# Replacements in a nanobody against a DUF4258 protein

The starting design was a nanobody (VHH) with no reliably predicted position on its target, a DUF4258 domain-containing protein from a Planctomycetaceae bacterium. All structures and changes in binding described here were computed, and none was confirmed by measurement.

Target sequence: MSIPHIGMKADEVLKMAGRSAEDATEDPTWIGRDEHGWIVVWHYADCVVILHRRMGCYRVREVHEVAR

Starting binder sequence: QVQLVETGGGLVQPGGSLKLSCAASGSISSFNPMGWYRQAPGKQRELVATMPRNRPFDSEDSVKGRFTISRDNAKNTVYLQMNSLKPEDTAVYYCNAERFSRSVDDYWGQGTQVTVSS

This is the structural model for those sequences.
């Protein structure tokens, strides 16, 4: 199963195998805000994707693999 | 297609209050987050307050303690209670809703004018 990359657009992530909304293990989580916008977490069984949101535009900022 | 309609804008004196409403054409439970933005003349649209489903609402520092976002699921409506209004709050206020699905769906209302005149 492919891991999302830093800089990918949210729509690109959602098109990857196993990365649709139905594949998420829980609802997106807001974790904070920086000078460019909001920081949102997408949860998958094998990874956590951290995206920078600004006025509805999301890009992958971090990806953390989950061992289990 | 989801429609968002803002109401409740108007003219108010400094120190006054307004309550904005954002009525959705469908259930608001499918949206995460919902929020309010504003745009003053000659400025970029800025976030005012947001209400993520599983978190307490959050707001910009300039409006903290003065503005409160809430919702009424039975009416499919999100509110922005605006207190202690200042001339710098003058702007068009927009409702925004997102839905995580096959894409990040992003919906905006047409806006409602708030004018705070000294």

Residues are numbered sequentially along each chain, not by an antibody scheme. Each trial was made from, and compared with, the best design so far, called the parent.

## Trial 1: Pro33→Leu and Phe100→Trp

Once Pro33→Leu and Phe100→Trp were made, the predicted interaction with the target was strengthened. The binder now had a defined pose, with Leu33 in CDR1 against target Trp30 and Arg53, and Trp100 in CDR3 among target Pro28, Trp30, Trp42 and Tyr58. This trial alone could not divide the credit, and both replacements were carried forward.

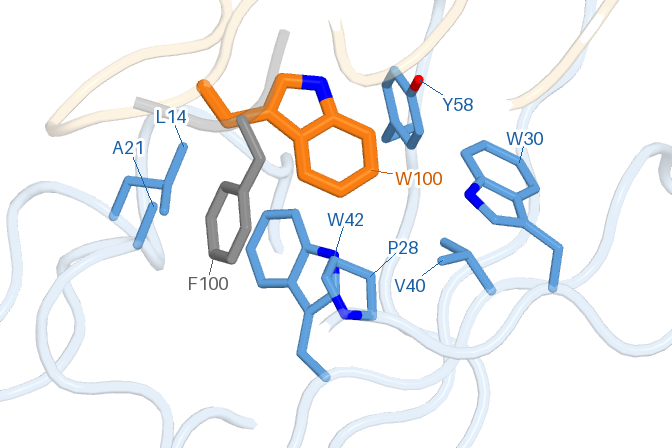
Phe100→Trp near target Pro28, Trp30, Trp42 and Tyr58, with the old side chain gray, the new one orange and target residues blue. Throughout, dashed lines are the polar contacts of just the one model drawn; the discussion ignores those that don't recur across predictions.

## Trial 2: Glu98→Ser

Honestly, the Glu98→Ser mutant looked like a large step backward in the prediction. Glu98 in CDR3 had formed a salt bridge with target Arg53 and both hydrogen-bonded to and rested against target Tyr58. Short, neutral serine probably could not replace that anchor, and no reliable pose remained. Glu98 was kept.

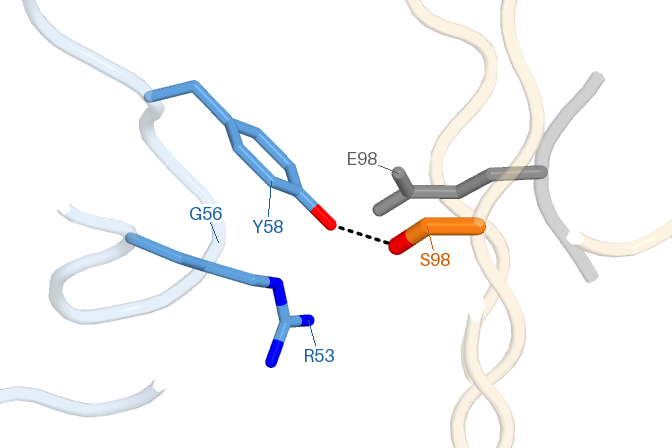
Glu98→Ser near target Arg53, Gly56 and Tyr58.

## Trial 3: Ser103→Pro

The CDR3 replacement Ser103→Pro was predicted to weaken binding greatly. Ser103 had only grazed target Asp11, Leu14 and Lys15, yet the mutant could not be placed with confidence. Proline may have forced the loop into an unsuitable shape. The parent stood.

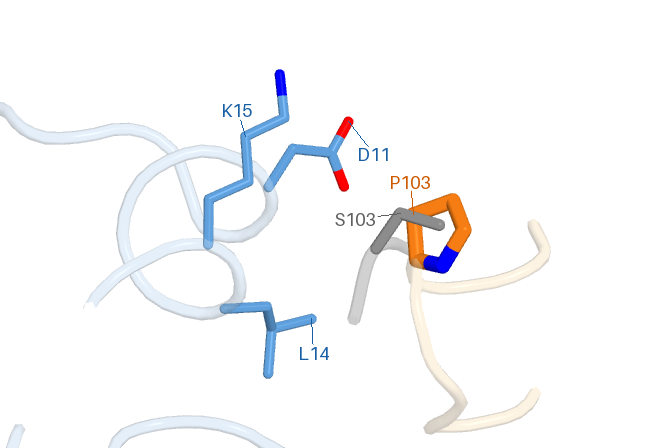
Ser103→Pro near target Asp11, Leu14 and Lys15.

## Trial 4: Ser101→Ile

Once Ser101→Ile was made, the modelled interaction stayed about as in the parent. This CDR3 residue lost its hydrogen bond to target Glu22 but kept its backbone-to-backbone bond with target Ala21, while binder Trp100 gained packing against target Val40. The serine hydroxyl seemed dispensable, but the replacement was not adopted.

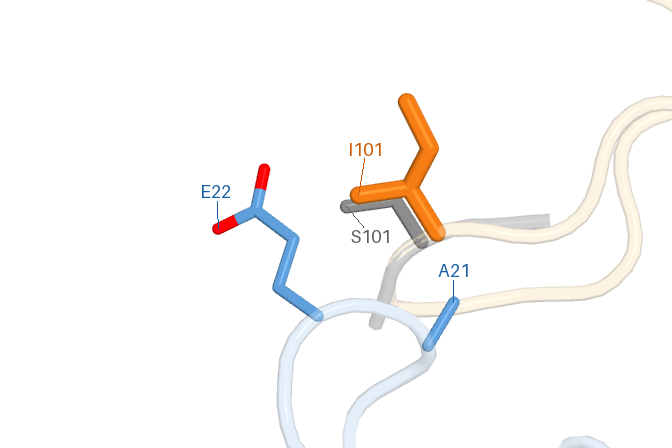
Ser101→Ile near target Ala21 and Glu22.

## Trial 5: Trp100→Phe

The Trp100→Phe mutant looked like an improvement in predicted binding. The smaller ring stayed against target Pro28, Trp42 and Tyr58, though it left Trp30 in this model. Binder Pro52 gained contact with target Trp38, and binder Val104 with target Asp11, suggesting that the binder seated better with less bulk here.

This became the parent. It differed from the start only by Leu33, which isolated that replacement as beneficial.

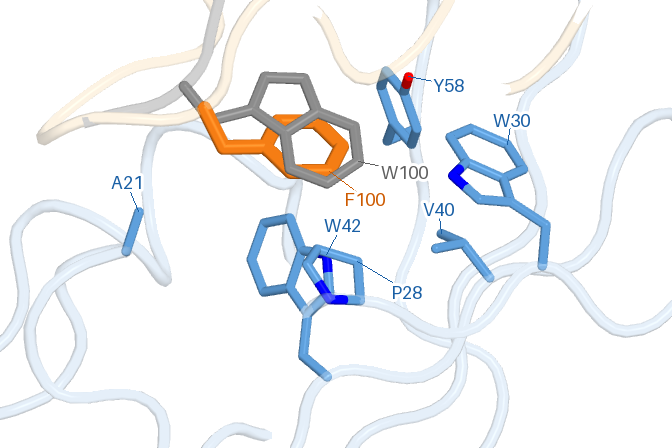
Trp100→Phe near target Pro28, Trp30, Trp42 and Tyr58.

## Trial 6: Pro52→Tyr and Asp58→Asn

The CDR2 replacements Pro52→Tyr and Asp58→Asn weakened predicted binding sharply. Pro52 had lain against target Trp30 and Trp38, and Asp58 had formed a salt bridge with target Arg33. The mutant had no dependable pose, perhaps through crowding by tyrosine, loss of the charge, or both. Neither replacement was kept.

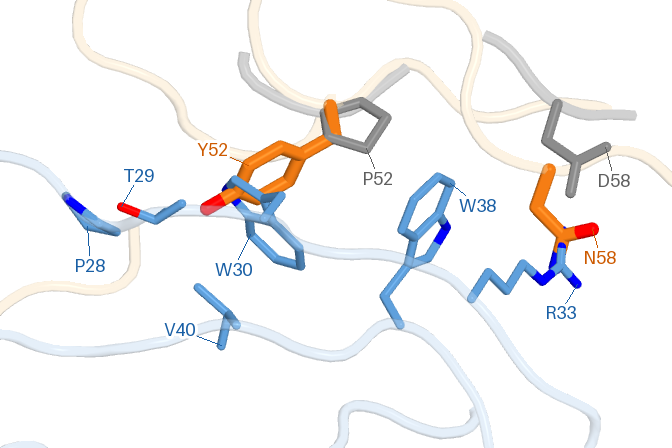
Pro52→Tyr and Asp58→Asn, laid onto the parent's pose, near target Trp30, Arg33 and Trp38.

## Trial 7: Asn32→Asp

Once Asn32→Asp was made, the computed interaction was greatly strengthened. Asn32 in CDR1 had made a backbone hydrogen bond to target Trp30, whereas Asp32 merely brushed target Pro28 and Trp30. These contacts did not explain the gain, though the added charge or an effect on loop shape may have contributed. The mutant became the parent.

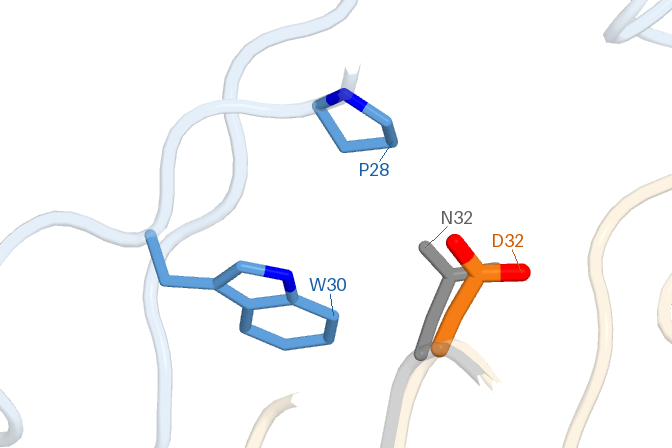
Asn32→Asp near target Pro28 and Trp30.

## Trial 8: Pro52→Ala and Asp105→Glu

Honestly, the mutant with Pro52→Ala and Asp105→Glu looked like a wash in the prediction. Ala52 kept contact with target Trp30 but not Trp38, which binder Leu33 and Leu47 now reached. Binder Asp32 also settled against target Pro28. In exchange, target Arg53 lost its contacts with binder Leu33 and Tyr37, and target Trp38 lost its hydrogen bond with binder Thr50. Neither acid at CDR3 position 105 touched the target steadily. The parent was retained.

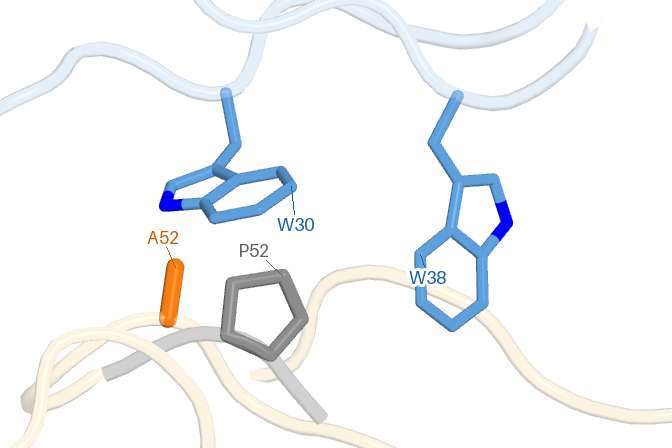
Pro52→Ala near target Trp30 and Trp38.

## Trial 9: Pro52→Ala

The CDR2 replacement Pro52→Ala, on its own, was predicted to weaken binding. Target Trp38 again lost its packing with binder residue 52 and its hydrogen bond with binder Thr50, and binder Glu60 lost its salt bridge to target Arg33. New contacts from binder Phe57 to target Trp30 and Trp38, and from binder Asp58 to that same Trp38, apparently fell short. Glu105 may have offset the cost in the previous trial, though not through any steady contact of its own. Pro52 stayed.

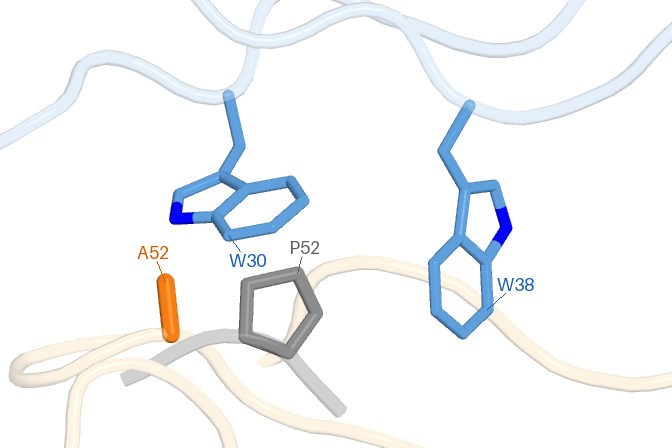
Pro52→Ala beside target Trp30 and Trp38.

## Trial 10: Leu33→Asn

Once Leu33→Asn was made, the predicted interaction was severely undermined. Asparagine still met target Trp30 but no longer Arg53, and binder Asp58 stopped packing against target Arg33. Binder Thr50 and Val104 gained packing with target Trp38 and Ala10, respectively. A polar amide probably suited the tryptophan ring and arginine's hydrocarbon stem less well than leucine, which was kept.

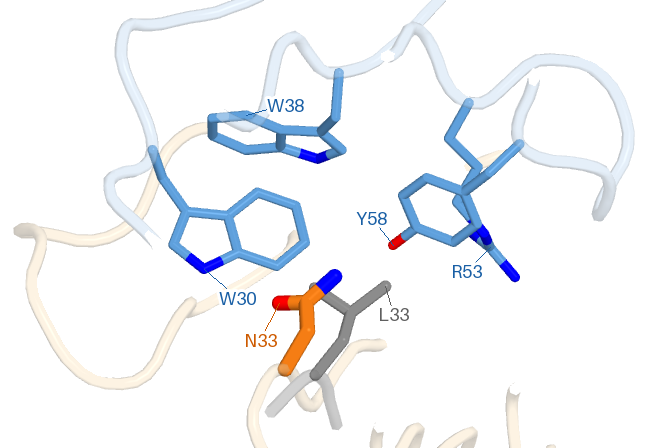
Leu33→Asn near target Trp30, Trp38, Arg53 and Tyr58.

## Trial 11: Ser103→Arg

The Ser103→Arg mutant looked like a step backward in computed binding. Like serine, arginine only skimmed target Asp11 and Leu14, forming no salt bridge. The light contact with target Lys15 disappeared, as did binder Val104's packing against target Asp11. The long side chain may have disturbed the loop, and it was not kept.

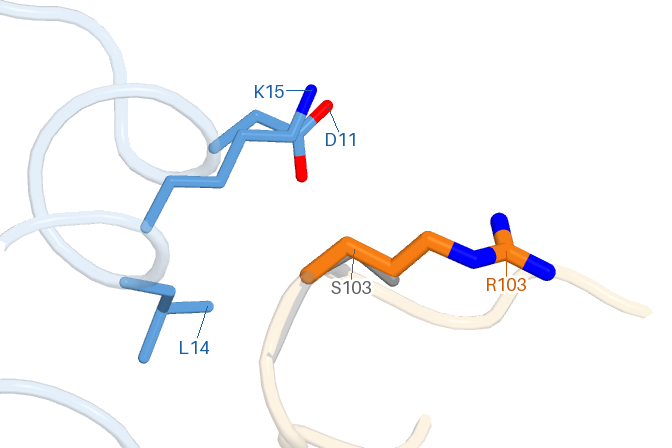
Ser103→Arg near target Asp11, Leu14 and Lys15.

## Trial 12: Arg55→Gly and Arg102→Asp

Arg55→Gly in CDR2 with Arg102→Asp in CDR3 greatly weakened modelled binding. Arg55 had lain against target Trp30 and hydrogen-bonded to its backbone, whereas glycine hardly reached it. Arg102 had lightly touched target Asp11, Leu14, Lys15 and Ser20, while aspartate grazed only the like-charged Asp11. The pose shifted, breaking the hydrogen bonds from binder Tyr37 to target Arg53 and from binder Glu98 to target Tyr58. Either replacement could have been responsible, and both were dropped.

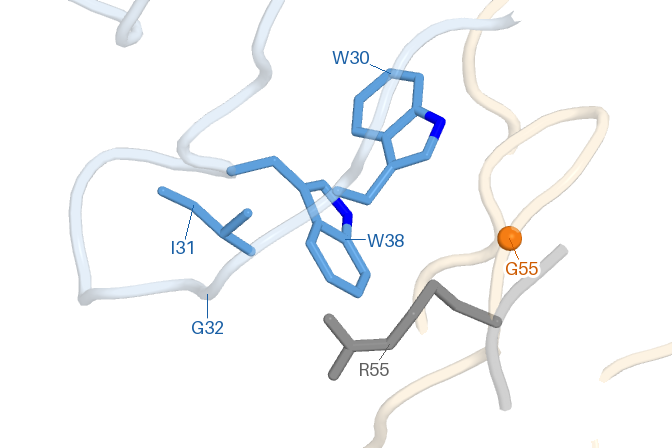
Arg55→Gly near target Trp30, Ile31, Gly32 and Trp38.

## Trial 13: Phe100→Trp

Once Phe100→Trp was made in the parent carrying Asp32, the predicted interaction was strongly undermined. Here both rings contacted target Pro28, Trp30, Trp42 and Tyr58, so the local contacts did not explain the difference. Elsewhere, binder Thr50 traded its hydrogen bond to target Trp38 for packing, and binder Asp58 lost packing with target Arg33. As in trial 5, the larger ring seemed to affect how CDR2 sat. Phe100 stayed.

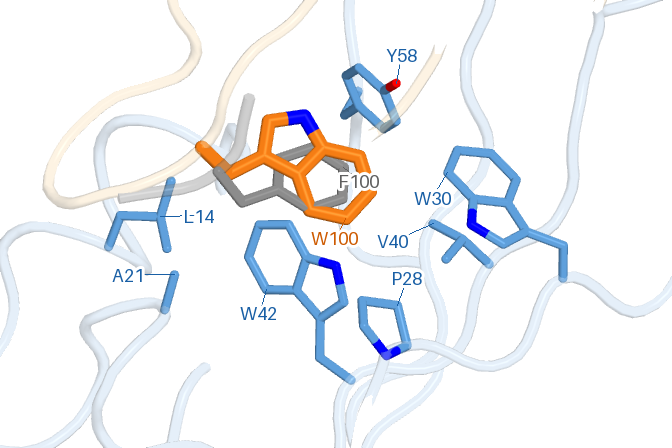
Phe100→Trp near target Pro28, Trp30, Val40, Trp42 and Tyr58.

## Trial 14: Phe100→His

Honestly, the Phe100→His mutant looked like a large step backward in the prediction. Histidine kept contact with target Trp30, Trp42 and Tyr58 but lost Pro28. Among other rearrangements, binder Leu33 stopped packing against target Arg53, and binder Asp58 against target Arg33 and Trp38. The smaller, more polar ring probably matched this hydrophobic patch poorly. The parent stood.

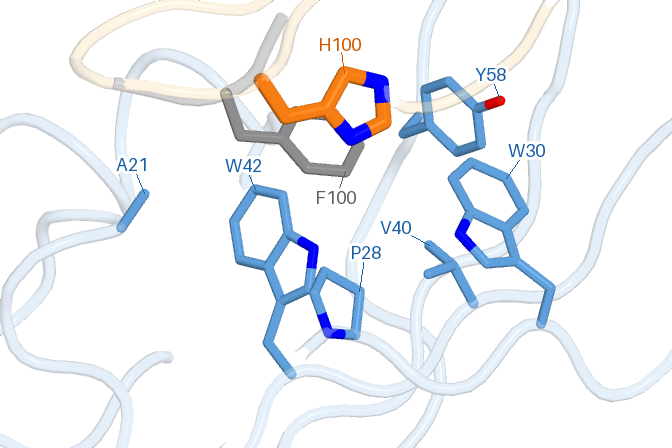
Phe100→His near target Pro28, Trp30, Trp42 and Tyr58.

## Trial 15: Asp32→Ile

The CDR1 replacement Asp32→Ile was predicted to weaken binding sharply. Isoleucine packed against target Pro28, which aspartate had only brushed, and binder Asn96 and Arg102 gained hydrogen bonds to the target. However, binder Asp58, Phe100 and Val104 lost packing with target Arg33, Trp30 and Asp11, respectively. Aspartate had now outperformed both an amide and a hydrophobic side chain, suggesting an indirect role for its carboxylate. It was kept.

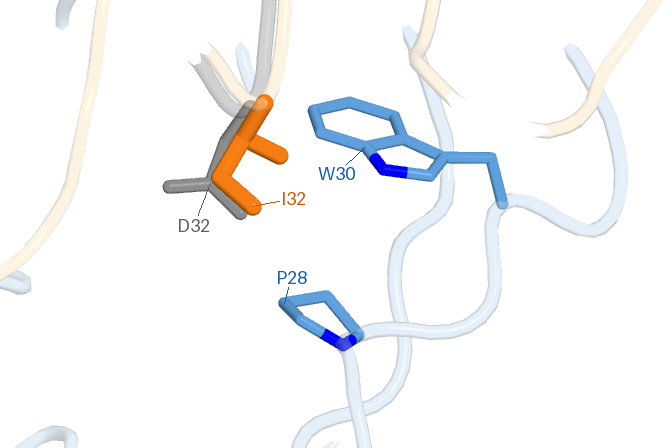
Asp32→Ile near target Pro28 and Trp30.

## Trial 16: Thr50→Tyr and Glu98→Trp

Once Thr50→Tyr and Glu98→Trp were made, the computed interaction was severely undermined, and the pose became uncertain. Thr50 in CDR2 had hydrogen-bonded to target Trp38, and Glu98 had engaged target Arg53 and Tyr58. Losing the acid might have sufficed, as trial 2 suggested, but either bulky ring could also have crowded the interface. Neither was adopted.

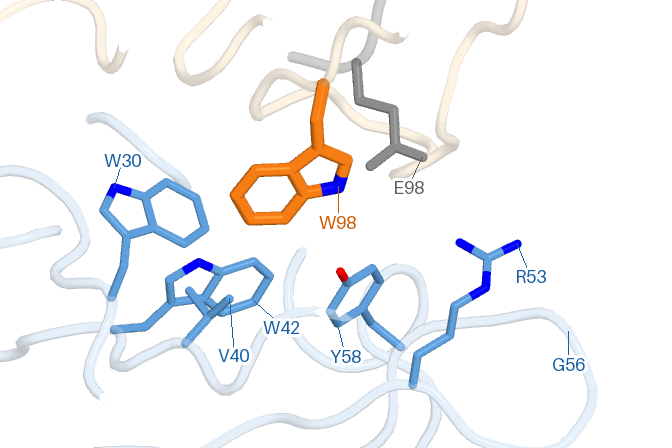
Glu98→Trp near target Trp30, Arg53 and Tyr58.

## Trial 17: Asp58→Ser and Ser101→Tyr

The mutant with Asp58→Ser and Ser101→Tyr looked like a major setback in predicted binding, with no convincing placement. Asp58 had rested against target Arg33 and Trp38 and paired with the arginine's charge, while Ser101 had bonded to target Ala21 through the backbone. The earlier tolerance of Ile101 pointed toward the lost acid, although tyrosine's greater bulk could not be excluded. The parent was retained.

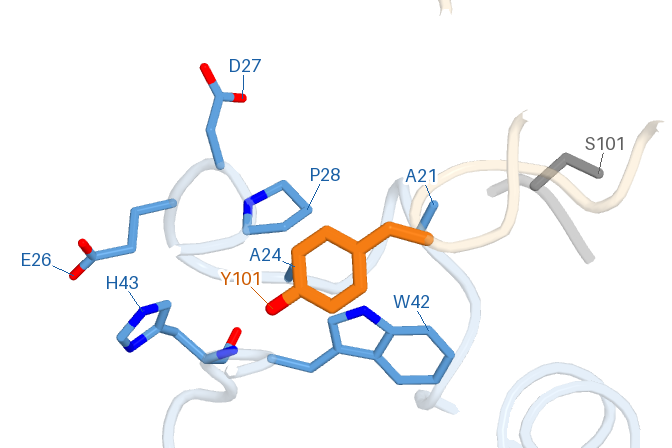
Ser101→Tyr, laid onto the parent's pose, near target Ala21, Asp27, Pro28 and Trp42.

## Trial 18: Phe100→Ile

The CDR3 replacement Phe100→Ile greatly weakened predicted binding. Phenylalanine had nestled among target Pro28, Trp30, Trp42 and Tyr58, whereas the mutant found no reliable pose. Hydrophobicity alone seemed insufficient, probably because a branched side chain could not meet these rings as a flat aromatic one did. Phe100 stayed.

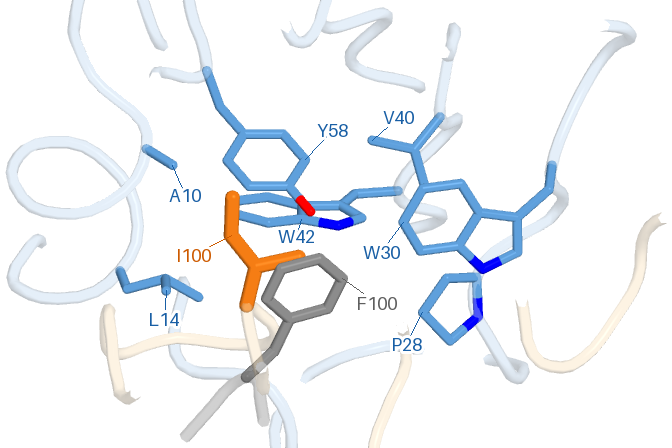
Phe100→Ile, laid onto the parent's pose, near target Pro28, Trp30, Trp42 and Tyr58.

## Trial 19: Arg55→Ile and Glu98→Trp

Once Arg55→Ile and Glu98→Trp were made, the modelled interaction was heavily undermined, and the binder's position was unresolved. Isoleucine had no side-chain donor for the backbone of target Trp30, and tryptophan had no charge to pair with target Arg53. Their effects were not separated, and neither was kept.

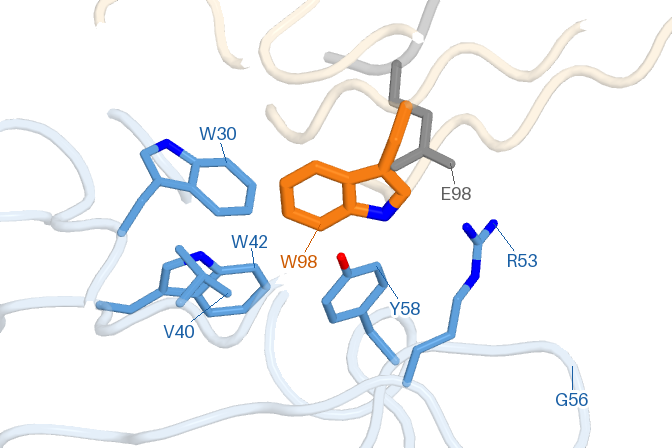
Glu98→Trp near target Trp42, Arg53 and Tyr58.

## The final design

The best design came from trial 7 and differed from the start by Asn32→Asp and Pro33→Leu. It was predicted to bind far better than the start, with a confidently modelled interface.

Final binder sequence: QVQLVETGGGLVQPGGSLKLSCAASGSISSFDLMGWYRQAPGKQRELVATMPRNRPFDSEDSVKGRFTISRDNAKNTVYLQMNSLKPEDTAVYYCNAERFSRSVDDYWGQGTQVTVSS

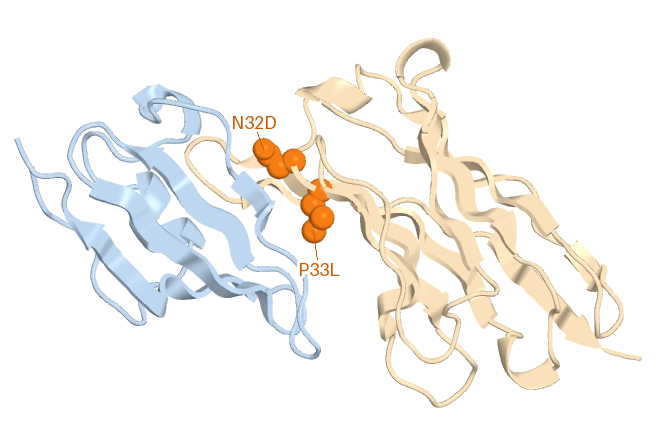
The whole final complex, with the target pale blue, the binder pale orange and the side chains that differ from the start as orange spheres.

## What this target wants from a binder

The predictions favored closely fitted nonpolar side chains on the target's aromatic surface. Binder position 100 did best with phenylalanine against target Pro28, Trp30, Trp42 and Tyr58, ahead of tryptophan, histidine and isoleucine. Leucine suited position 33 against target Trp30 and Arg53, and proline suited position 52 against target Trp30 and Trp38.

Around that core, the favored design set acids opposite the target's arginines. The clearest case was binder Glu98 with target Arg53. Binder Asp58 with target Arg33, like binder Arg55 with target Trp30, was supported only by paired replacements. Other modelled links were never tested singly: binder Glu60 to target Arg33, binder Arg53 to target Asp27, binder Tyr37 to target Arg53, binder Thr50 to target Trp38, and binder Val104 to target Asp11 and Tyr58.

At the edge, the predictions preferred aspartate at binder position 32 and serine at 103, despite their faint contacts. Position 101 accepted serine or isoleucine with its backbone bond intact. The predictions argued against removing the interface charges, putting bulky aromatics in place of smaller contact residues, making position 33 polar, or placing proline or arginine at 103.